# Reading antibody mutations against Sphingomonas FliJ

The target is the flagellar protein FliJ from Sphingomonas: MKSLAAQRARIARVRRVQHLQAVGAAAQAESKLVQLEGNADRLQTLRASLSGEAGITSGAALGNARELAMRLDDVRHGLSKAIGSAKEAVELRSQERIGAHIARESAERLQVRAVAEMHKMIEERMAASFRPRRKEAGND

The starting binder is an antibody Fv: VH: QVQLVQSGAEVKKPGASVKVSCKAFGYTFTNFSIHWVRQAPGQGLEWVGWILPLLGIINYAQKFQGRVTMTRDTSISTAYMELSRLRSDDTAVYYCARKGYGRRYHDDLAYWGQGTMVTVSS VL: DIQMTQSPSSVSASVGDRVTIACRASQSISNNLNWYQQRPGKAPQLLIYAASSLESGVPSRFSGSGSGTDFTLTINSLQPEDFATYYCQQDDKSPMTFGGGTKLEIK

Co-folded model of the target and the binder:
Amino acid sequence: MKSLAAQRARIARVRRVQHLQAVGAAAQAESKLVQLEGNADRLQTLRASLSGEAGITSGAALGNARELAMRLDDVRHGLSKAIGSAKEAVELRSQERIGAHIARESAERLQVRAVAEMHKMIEERMAASFRPRRKEAGND
Amino acid sequence: QVQLVQSGAEVKKPGASVKVSCKAFGYTFTNFSIHWVRQAPGQGLEWVGWILPLLGIINYAQKFQGRVTMTRDTSISTAYMELSRLRSDDTAVYYCARKGYGRRYHDDLAYWGQGTMVTVSS
Amino acid sequence: DIQMTQSPSSVSASVGDRVTIACRASQSISNNLNWYQQRPGKAPQLLIYAASSLESGVPSRFSGSGSGTDFTLTINSLQPEDFATYYCQQDDKSPMTFGGGTKLEIK
């Protein structure tokens, strides 16, 4: 029950779970950044369309467009803050994923070695059973 | 004058979802972000996120990413916040709020709804 | 996230007193700091925005100062209606974060 192989298997299982969690967290961080960048693109497109309204001739229409442009610029600034934070999260989660991957590989290599040593010991016992001996009792 | 009126108190069980509404009066609803802030009993204030009603653009605090959904219905000038997979530590008053006029590049919350108590208990 | 630390957590004072509440940001936030007052059972109300700008309708006995990481809210000549909890809030970076609050109690 408490064999080296069993101990290594338990550690490897923990490292696999930790790695899966880190992969999920990294994917979530990337997804949030993609979403924010997409929102920024949509906002930029709308903002640019206000600059292209060269045919506006009424003072009220010009004032309304200018007001909307100012409010959009304010929101774009807030979104830029969010994008910066999301980029930092992506870098952090990427480093965590890499570290968890390395830890998983290390634990799995140790598990493989422990299993191989156990099999080698079993083979040595079987080889000792087949070593030549004087036949005094019939086995046939 | 600007006024934000929220939906009534809710009692939910762990694992359920809650959707709080915030109806806006006295200004052009689509032009301003609506922020959501919560306050657990006896605790301080915690920002949840914001939505810009014009395009439905959202920004959530990372803590709530994956559990919160902010939407709006521009035809009735109403913003919504839905929180799923509720836990007991989600028990709080949830507020909607809007920034003040002419405050470029600031998110000072000048106008607040009355708050919606959400209680999560077994 | 930017942590906002308020001090003191509570203060006892009398009508007519001057009270100063401190707020410290874990990194520079320029002048991106707002102050709120919250009376029991009520929503917060904005007092000061952009560190020192007084919100419309707020009495002139309230003032804010500071820049970077250290900020103060000062209440001159306390009135009975000023006994409430006060919060600072940064709006420099997402997520927006609030201080832990300062409860101002009548002595």
């Amino acid at each position: 029950m408490k064999s080296l192989a069993a101990q290594r298997a338990r550690i490897a299982r923990v490292r696999r779970v930790q790695h899966l969690q880190a992969v999920g967290a990294a994917a979530q961080a990337e997804s949030k950044l993609v979403q924010l960048e997409g929102n920024a693109d949509r906002l930029q497109t709308l903002r640019a369309s206000l600059s292209g309204e060269a045919g506006i001739t009424s003072g009220a229409a010009l004032g309304n467009a200018r007001e909307l442009a100012m409010r959009l610029d304010d929101v774009r600034h807030g979104l830029s803050k969010a994008i910066g934070s999301a980029k930092e999260a992506v870098e952090l989660r990427s480093q965590e994923r890499i570290g968890a991957h390395i830890a998983r590989e290390s634990a799995e290599r140790l598990q493989v070695r422990a299993v191989a040593e156990m099999h080698k010991m079993i083979e040595e016992r079987m080889a000792a059973s087949f070593r030549p001996r004087r036949k005094e009792a019939g086995n046939d | 004058q600007v006024q934000l009126v929220q939906s009534g108190a809710e009692v939910k069980k762990p694992g359920a979802s809650v959707k709080v509404s915030c109806k806006a009066f006295g200004y052009t609803f689509t032009n301003f972000s609506i922020h959501w802030v919560r306050q657990a009993p006896g605790q301080g204030l915690e920002w949840v996120g914001w939505i810009l009603p014009l395009l439905g653009i959202i920004n959530y605090a990372q803590k709530f990413q994956g559990r919160v959904t902010m939407t709006r219905d521009t035809s009735i000038s109403t913003a919504y916040m839905e929180l799923s997979r509720l836990r007991s530590d989600d028990t709080a008053v949830y507020y909607c709020a809007r920034k003040g006029y002419g405050r470029r590049y600031h998110d000072d919350l000048a106008y607040w709804g009355q708050g919606t108590m959400v209680t999560v208990s077994s | 996230d930017i942590q906002m630390t308020q001090s003191p957590s509570s203060v006892s004072a009398s009508v007519g007193d001057r009270v100063t509440i401190a707020c410290r940001a874990s990194q520079s936030i320029s002048n991106n700091l707002n102050w709120y007052q919250q009376r029991p059972g009520k929503a917060p109300q904005l007092l000061i925005y952009a560190a020192s700008s007084l919100e419309s309708g707020v009495p002139s006995r309230f003032s804010g100062s500071g820049s970077g990481t250290d900020f103060t809210l000062t209440i001159n000549s306390l009135q009975p209606e000023d006994f409430a909890t006060y919060y600072c809030q940064q709006d420099d970076k997402s997520p927006m974060t609030f201080g832990g609050g300062t409860k101002l109690e009548i002595k």

The site is helical. It combines nonpolar target residues, including Leu36, Leu43, Leu46, Leu68, Leu72, Val75 and Leu79, with charged ones such as Lys32, Arg42, Arg71, Asp73, Asp74 and Lys81.

Every structure and change in binding described here is a prediction rather than a measurement. Binder residues are marked VH or VL and numbered sequentially along each chain, not by an antibody scheme. Each trial mutates the template, meaning the best design so far, and is compared with it. The first template is the starting Fv, which cannot be placed on the target with confidence.

## Trial 1: VH L55K

If VH L55K were made in CDR-H2, would you expect a stronger or weaker binder? Weaker, by prediction. A hydrophobic side chain gives way to a flexible, positively charged one. Neither version has a dependable pose, so contacts cannot explain the loss. VH Leu55 stays.

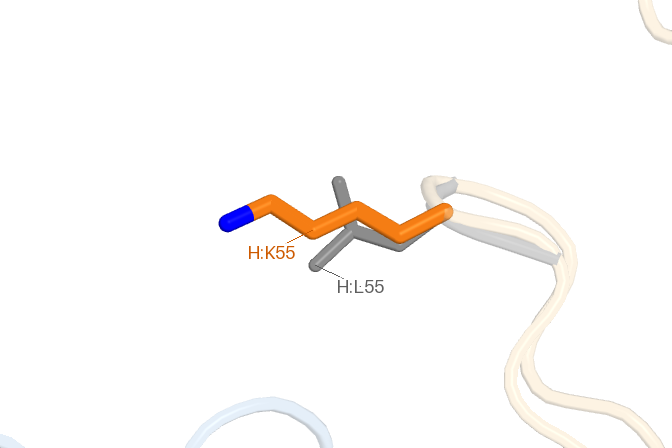
VH L55K with the old binder laid onto the new pose, the old side chain gray and the new one orange; target residues, blue in close-ups, are too distant to appear. Only one of the repeated predictions is pictured each time, with dashes for its possible hydrogen bonds; the description keeps to bonds found in a majority of the models.

## Trial 2: VL S94W

Is VL S94W, in CDR-L3, predicted to enhance binding? No, it is predicted to reduce it. Tryptophan needs much more room than serine, and the loop may lack that room, although without a reliable pose for either design this is a guess.

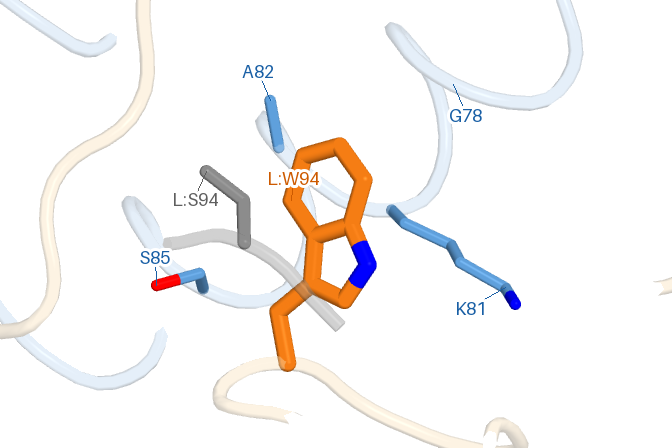
VL S94W with target Gly78, Lys81, Ala82 and Ser85.

## Trial 3: VH Y105N

What does VH Y105N, in CDR-H3, do to affinity? Computed affinity decreases. Asparagine can still form hydrogen bonds but lacks tyrosine's broad aromatic face. Lost packing is plausible, though both poses are too uncertain to show it.

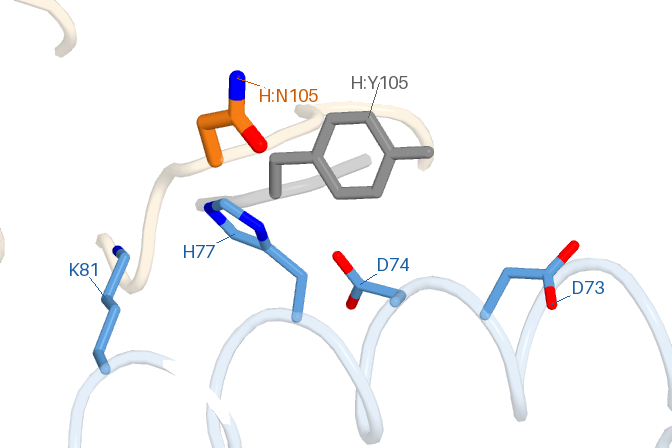
VH Y105N with target Asp73, Asp74, His77 and Lys81.

## Trial 4: VH N59W

Would you class VH N59W, in CDR-H2, as affinity-enhancing, affinity-reducing or neutral? It is modelled as affinity-reducing. A compact polar amide becomes a bulky ring system that may be hard to accommodate. Again there are no trustworthy contacts to compare, and the starting Fv remains the template.

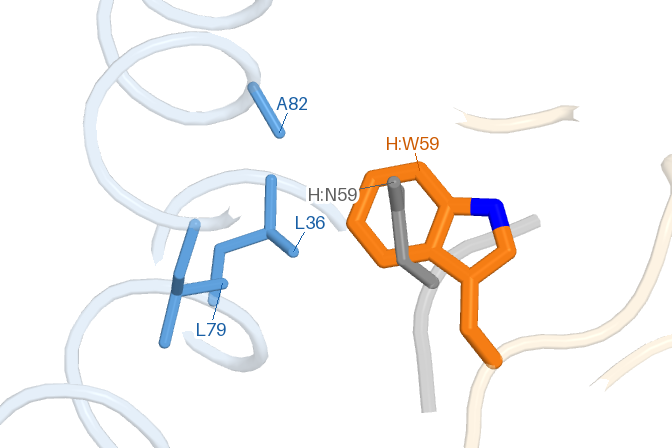
VH N59W with target Leu36, Leu79 and Ala82.

## Trial 5: VH I58Q

How would you characterise the outcome of VH I58Q in CDR-H2? Predicted binding improves. The Fv now takes a credible pose, in which VH Gln58 only grazes target Leu36 and Asn39. Such light contact does not account for the gain. Perhaps a polar side chain suits this edge of the interface, or removing a beta-branched residue lets the loop settle. The variant becomes the template.

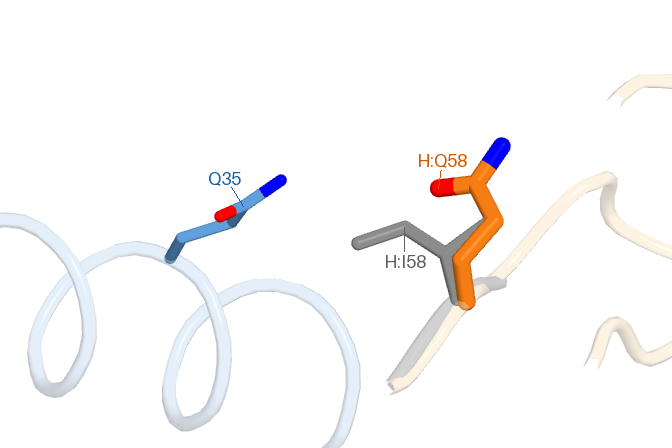
VH I58Q with target Gln35.

## Trial 6: VH N31S

Does VH N31S, in CDR-H1, impair binding? Yes, according to the prediction. In the template, VH Asn31 rests against target Arg71, whereas with the shorter serine the whole pose becomes uncertain. That leaves it unclear whether this particular contact is responsible.

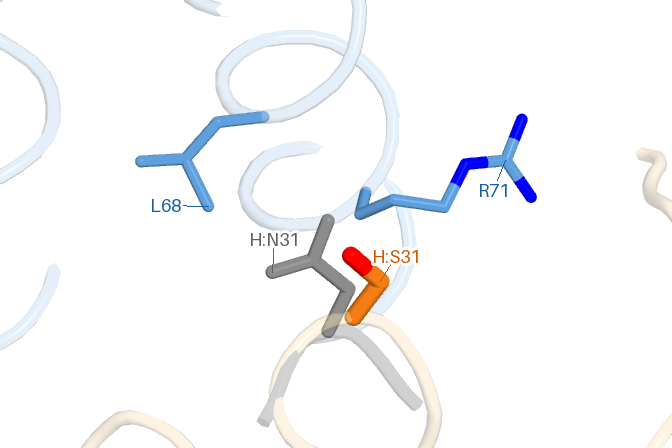
VH N31S laid onto the template's pose, with target Leu68 and Arg71.

## Trial 7: VH N31G

Would VH N31G, at the same position, give a stronger or weaker binder? Neither; predicted binding is about the same. Glycine has no side chain and only brushes target Arg71. Elsewhere, VH Asn59 gains packing against target Leu36, while VH Gln65 loses its hydrogen bond to target Lys32, and these shifts may offset each other.

Since glycine is tolerated, reduced size alone cannot explain the serine result. The template keeps VH Asn31.

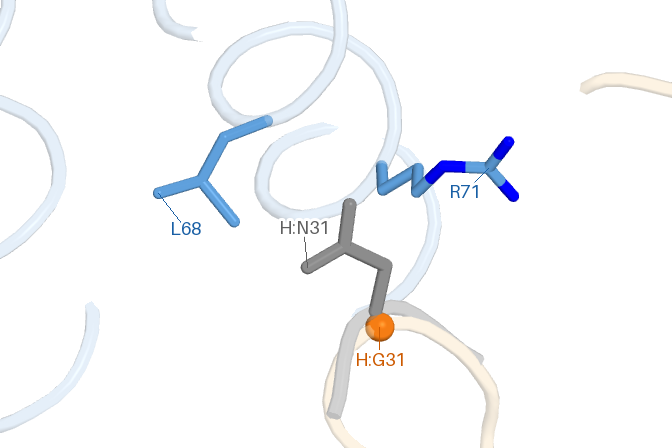
VH N31G with target Leu68 and Arg71.

## Trial 8: VL K93D

Does VL K93D, in CDR-L3, enhance binding? No, it reduces predicted binding. VL Lys93 lies just within reach of target Lys81, so reversing its charge might look attractive, yet the aspartate variant has no reliable placement. The faint original contact does not explain this; the lysine may matter more to its own loop.

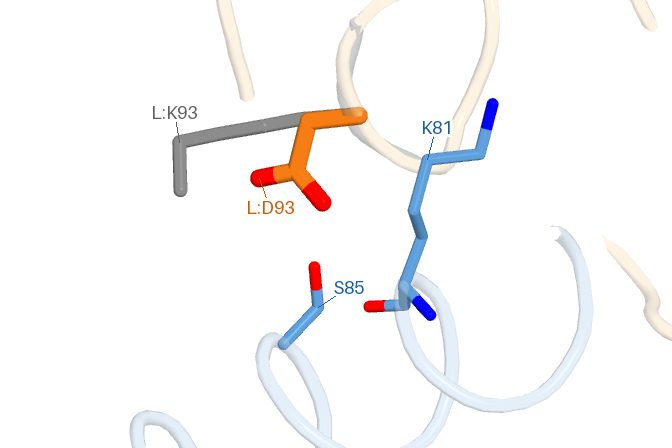
VL K93D laid onto the template's pose, with target Lys81 and Ser85.

## Trial 9: VH W50V

How does VH W50V, in CDR-H2, affect affinity? Predicted affinity falls sharply. VH Trp50 lies against target Val75 and Leu79, and with valine there is no longer a convincing pose. Valine is also hydrophobic, but is probably too short to cover the surface that the indole ring spans.

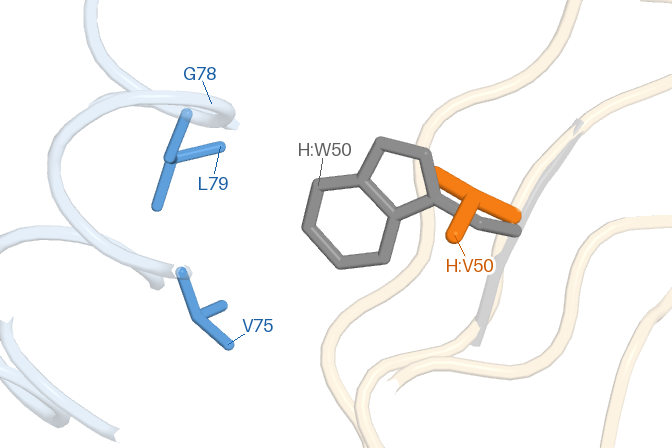
VH W50V laid onto the template's pose, with target Val75, Gly78 and Leu79.

## Trial 10: VL S94N

Is VL S94N affinity-enhancing, affinity-reducing or neutral? It is computed to be strongly affinity-reducing. VL Ser94 sits against target Ala82 and makes a backbone-mediated hydrogen bond with target Ser85, while the asparagine variant cannot be placed reliably. Both larger replacements, tryptophan earlier and asparagine here, do worse, suggesting that CDR-L3 needs a small residue to approach the helix.

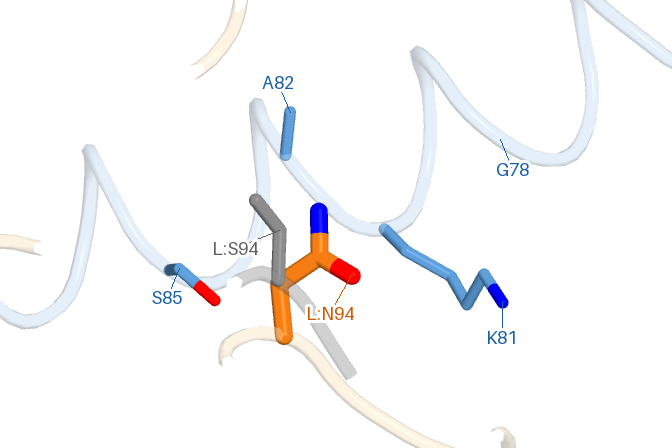
VL S94N with target Gly78, Lys81, Ala82 and Ser85.

## Trial 11: VH L54F

What binding outcome would you assign to VH L54F in CDR-H2? Modelled binding is greatly impaired. VH Leu54 nestles against target Leu46, and phenylalanine leaves the pose in doubt. Both side chains are nonpolar, so shape is the likelier issue: a rigid, flat ring may not fit where a branched aliphatic chain does.

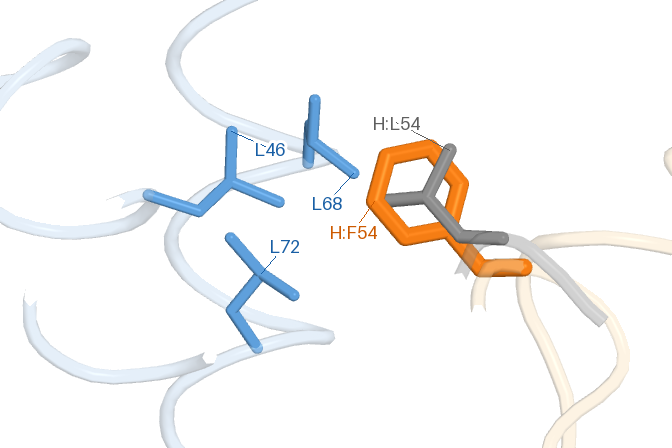
VH L54F with target Leu46, Leu68 and Leu72.

## Trial 12: VH D107E

Does VH D107E, in CDR-H3, impair binding? Yes, the predicted loss is large. VH Asp107 forms a salt bridge with target Lys81. Glutamate keeps the charge and adds just a methylene group, yet no dependable pose remains. The salt bridge, or the loop supporting it, seems to require the shorter reach of aspartate.

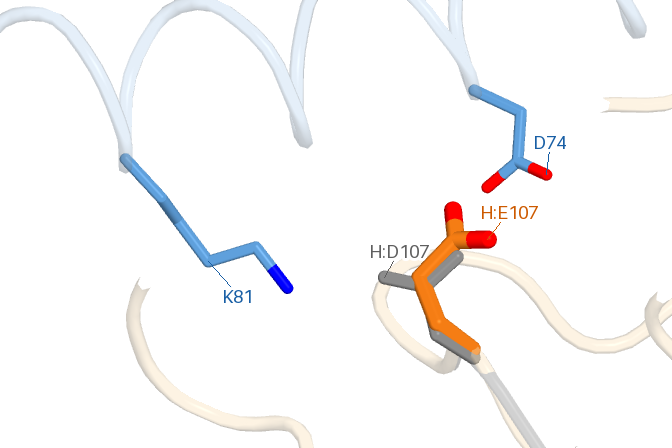
VH D107E laid onto the template's pose, with target Asp74 and Lys81.

## Trial 13: VH N59I

With VH N59I, would you call the result a stronger or weaker binder? Much weaker, by prediction. VH Asn59 makes only glancing contact with target Lys32, Leu36 and Ala82, and the isoleucine variant has no settled placement. Those contacts hardly explain so large a drop. Tryptophan also does worse here, so the position may favor a compact polar residue over hydrophobic bulk.

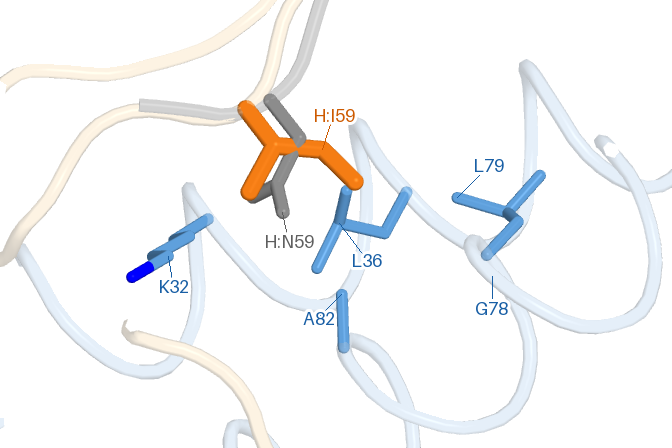
VH N59I with target Lys32, Leu36, Gly78, Leu79 and Ala82.

## Trial 14: VH Y101E

Does VH Y101E, in CDR-H3, enhance binding? Yes, it enhances predicted binding. VH Tyr101 has no consistent contact with the target, whereas VH Glu101 just reaches target Arg71. A negative charge near that arginine may improve the local electrostatics, although no salt bridge is seen. The template now carries VH I58Q+Y101E.

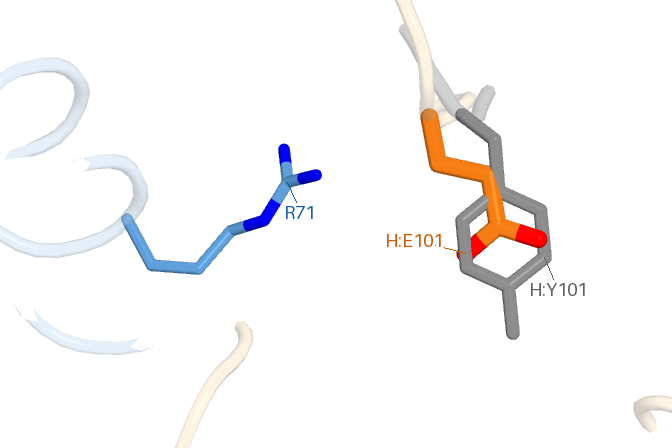
VH Y101E with target Arg71.

## Trial 15: VH L52F

What is the effect of VH L52F, in CDR-H2, on affinity? Predicted affinity increases greatly. VH Leu52 meets target Val75; VH Phe52 keeps that contact and extends to target Leu43 and Leu72. The ring appears to fill hydrophobic space that leucine leaves open. The same substitution is harmful at VH position 54, so its value evidently depends on the local surroundings. The mutation is kept.

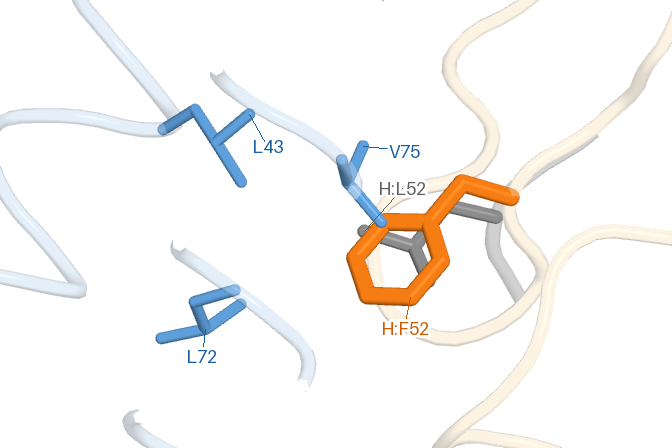
VH L52F with target Leu43, Leu72 and Val75.

## The resulting design

The best design overall carries VH I58Q+Y101E+L52F, with VL unchanged: VH: QVQLVQSGAEVKKPGASVKVSCKAFGYTFTNFSIHWVRQAPGQGLEWVGWIFPLLGIQNYAQKFQGRVTMTRDTSISTAYMELSRLRSDDTAVYYCARKGEGRRYHDDLAYWGQGTMVTVSS VL: DIQMTQSPSSVSASVGDRVTIACRASQSISNNLNWYQQRPGKAPQLLIYAASSLESGVPSRFSGSGSGTDFTLTINSLQPEDFATYYCQQDDKSPMTFGGGTKLEIK

It is predicted to bind far better than the starting Fv, though confidence in its modelled interface is only moderate.

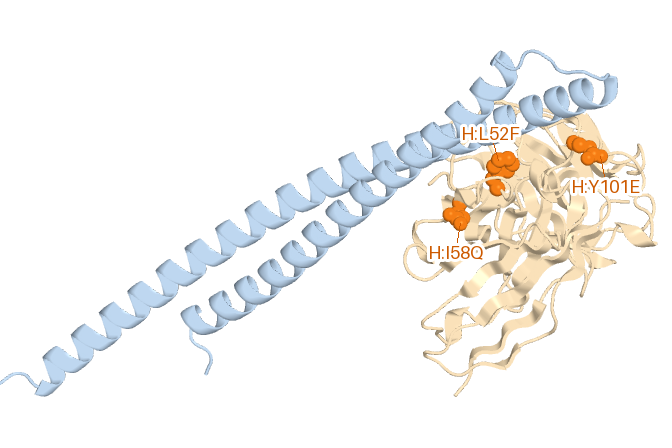
The whole final complex, with the target pale blue, the binder pale orange and the side chains that differ from the start as orange spheres.

## What this target wants from a binder

The predictions favor a hydrophobic core supplied by CDR-H2. Aromatics suit VH positions 50 and 52, with Trp50 on target Leu79 and Phe52 on target Leu43, Leu72 and Val75. Aliphatic residues extend the patch: VH Leu54 meets target Leu46 and Leu68, VH Leu55 meets target Arg42, Leu43 and Leu46, and VH Ile57 meets target Asn39 and Leu43.

Around this core, they favor complementary charge and close fit. VH Asp107 pairs with target Lys81, VH Tyr105 lies along target Asp74 and His77, and the small VL Ser94 fits beside target Lys81 and Ser85. The final model also shows salt bridges from VH Lys99 and Arg104 to target Asp74 and Asp73 respectively, and a hydrogen bond from VH Gln65 to target Lys32, though no trial mutates those binder residues. Glutamine at VH 58 and glutamate at VH 101 are preferred despite little direct contact.

The predictions argue against shrinking VH Trp50 or Tyr105, enlarging VH Leu54 or VL Ser94, lengthening VH Asp107, and putting hydrophobic bulk at VH Asn59. They also disfavor lysine at VH 55, serine at VH 31 and aspartate at VL 93. Among the positions tried, added hydrophobic bulk is favored only at VH 52, where it reaches more of the target's nonpolar surface.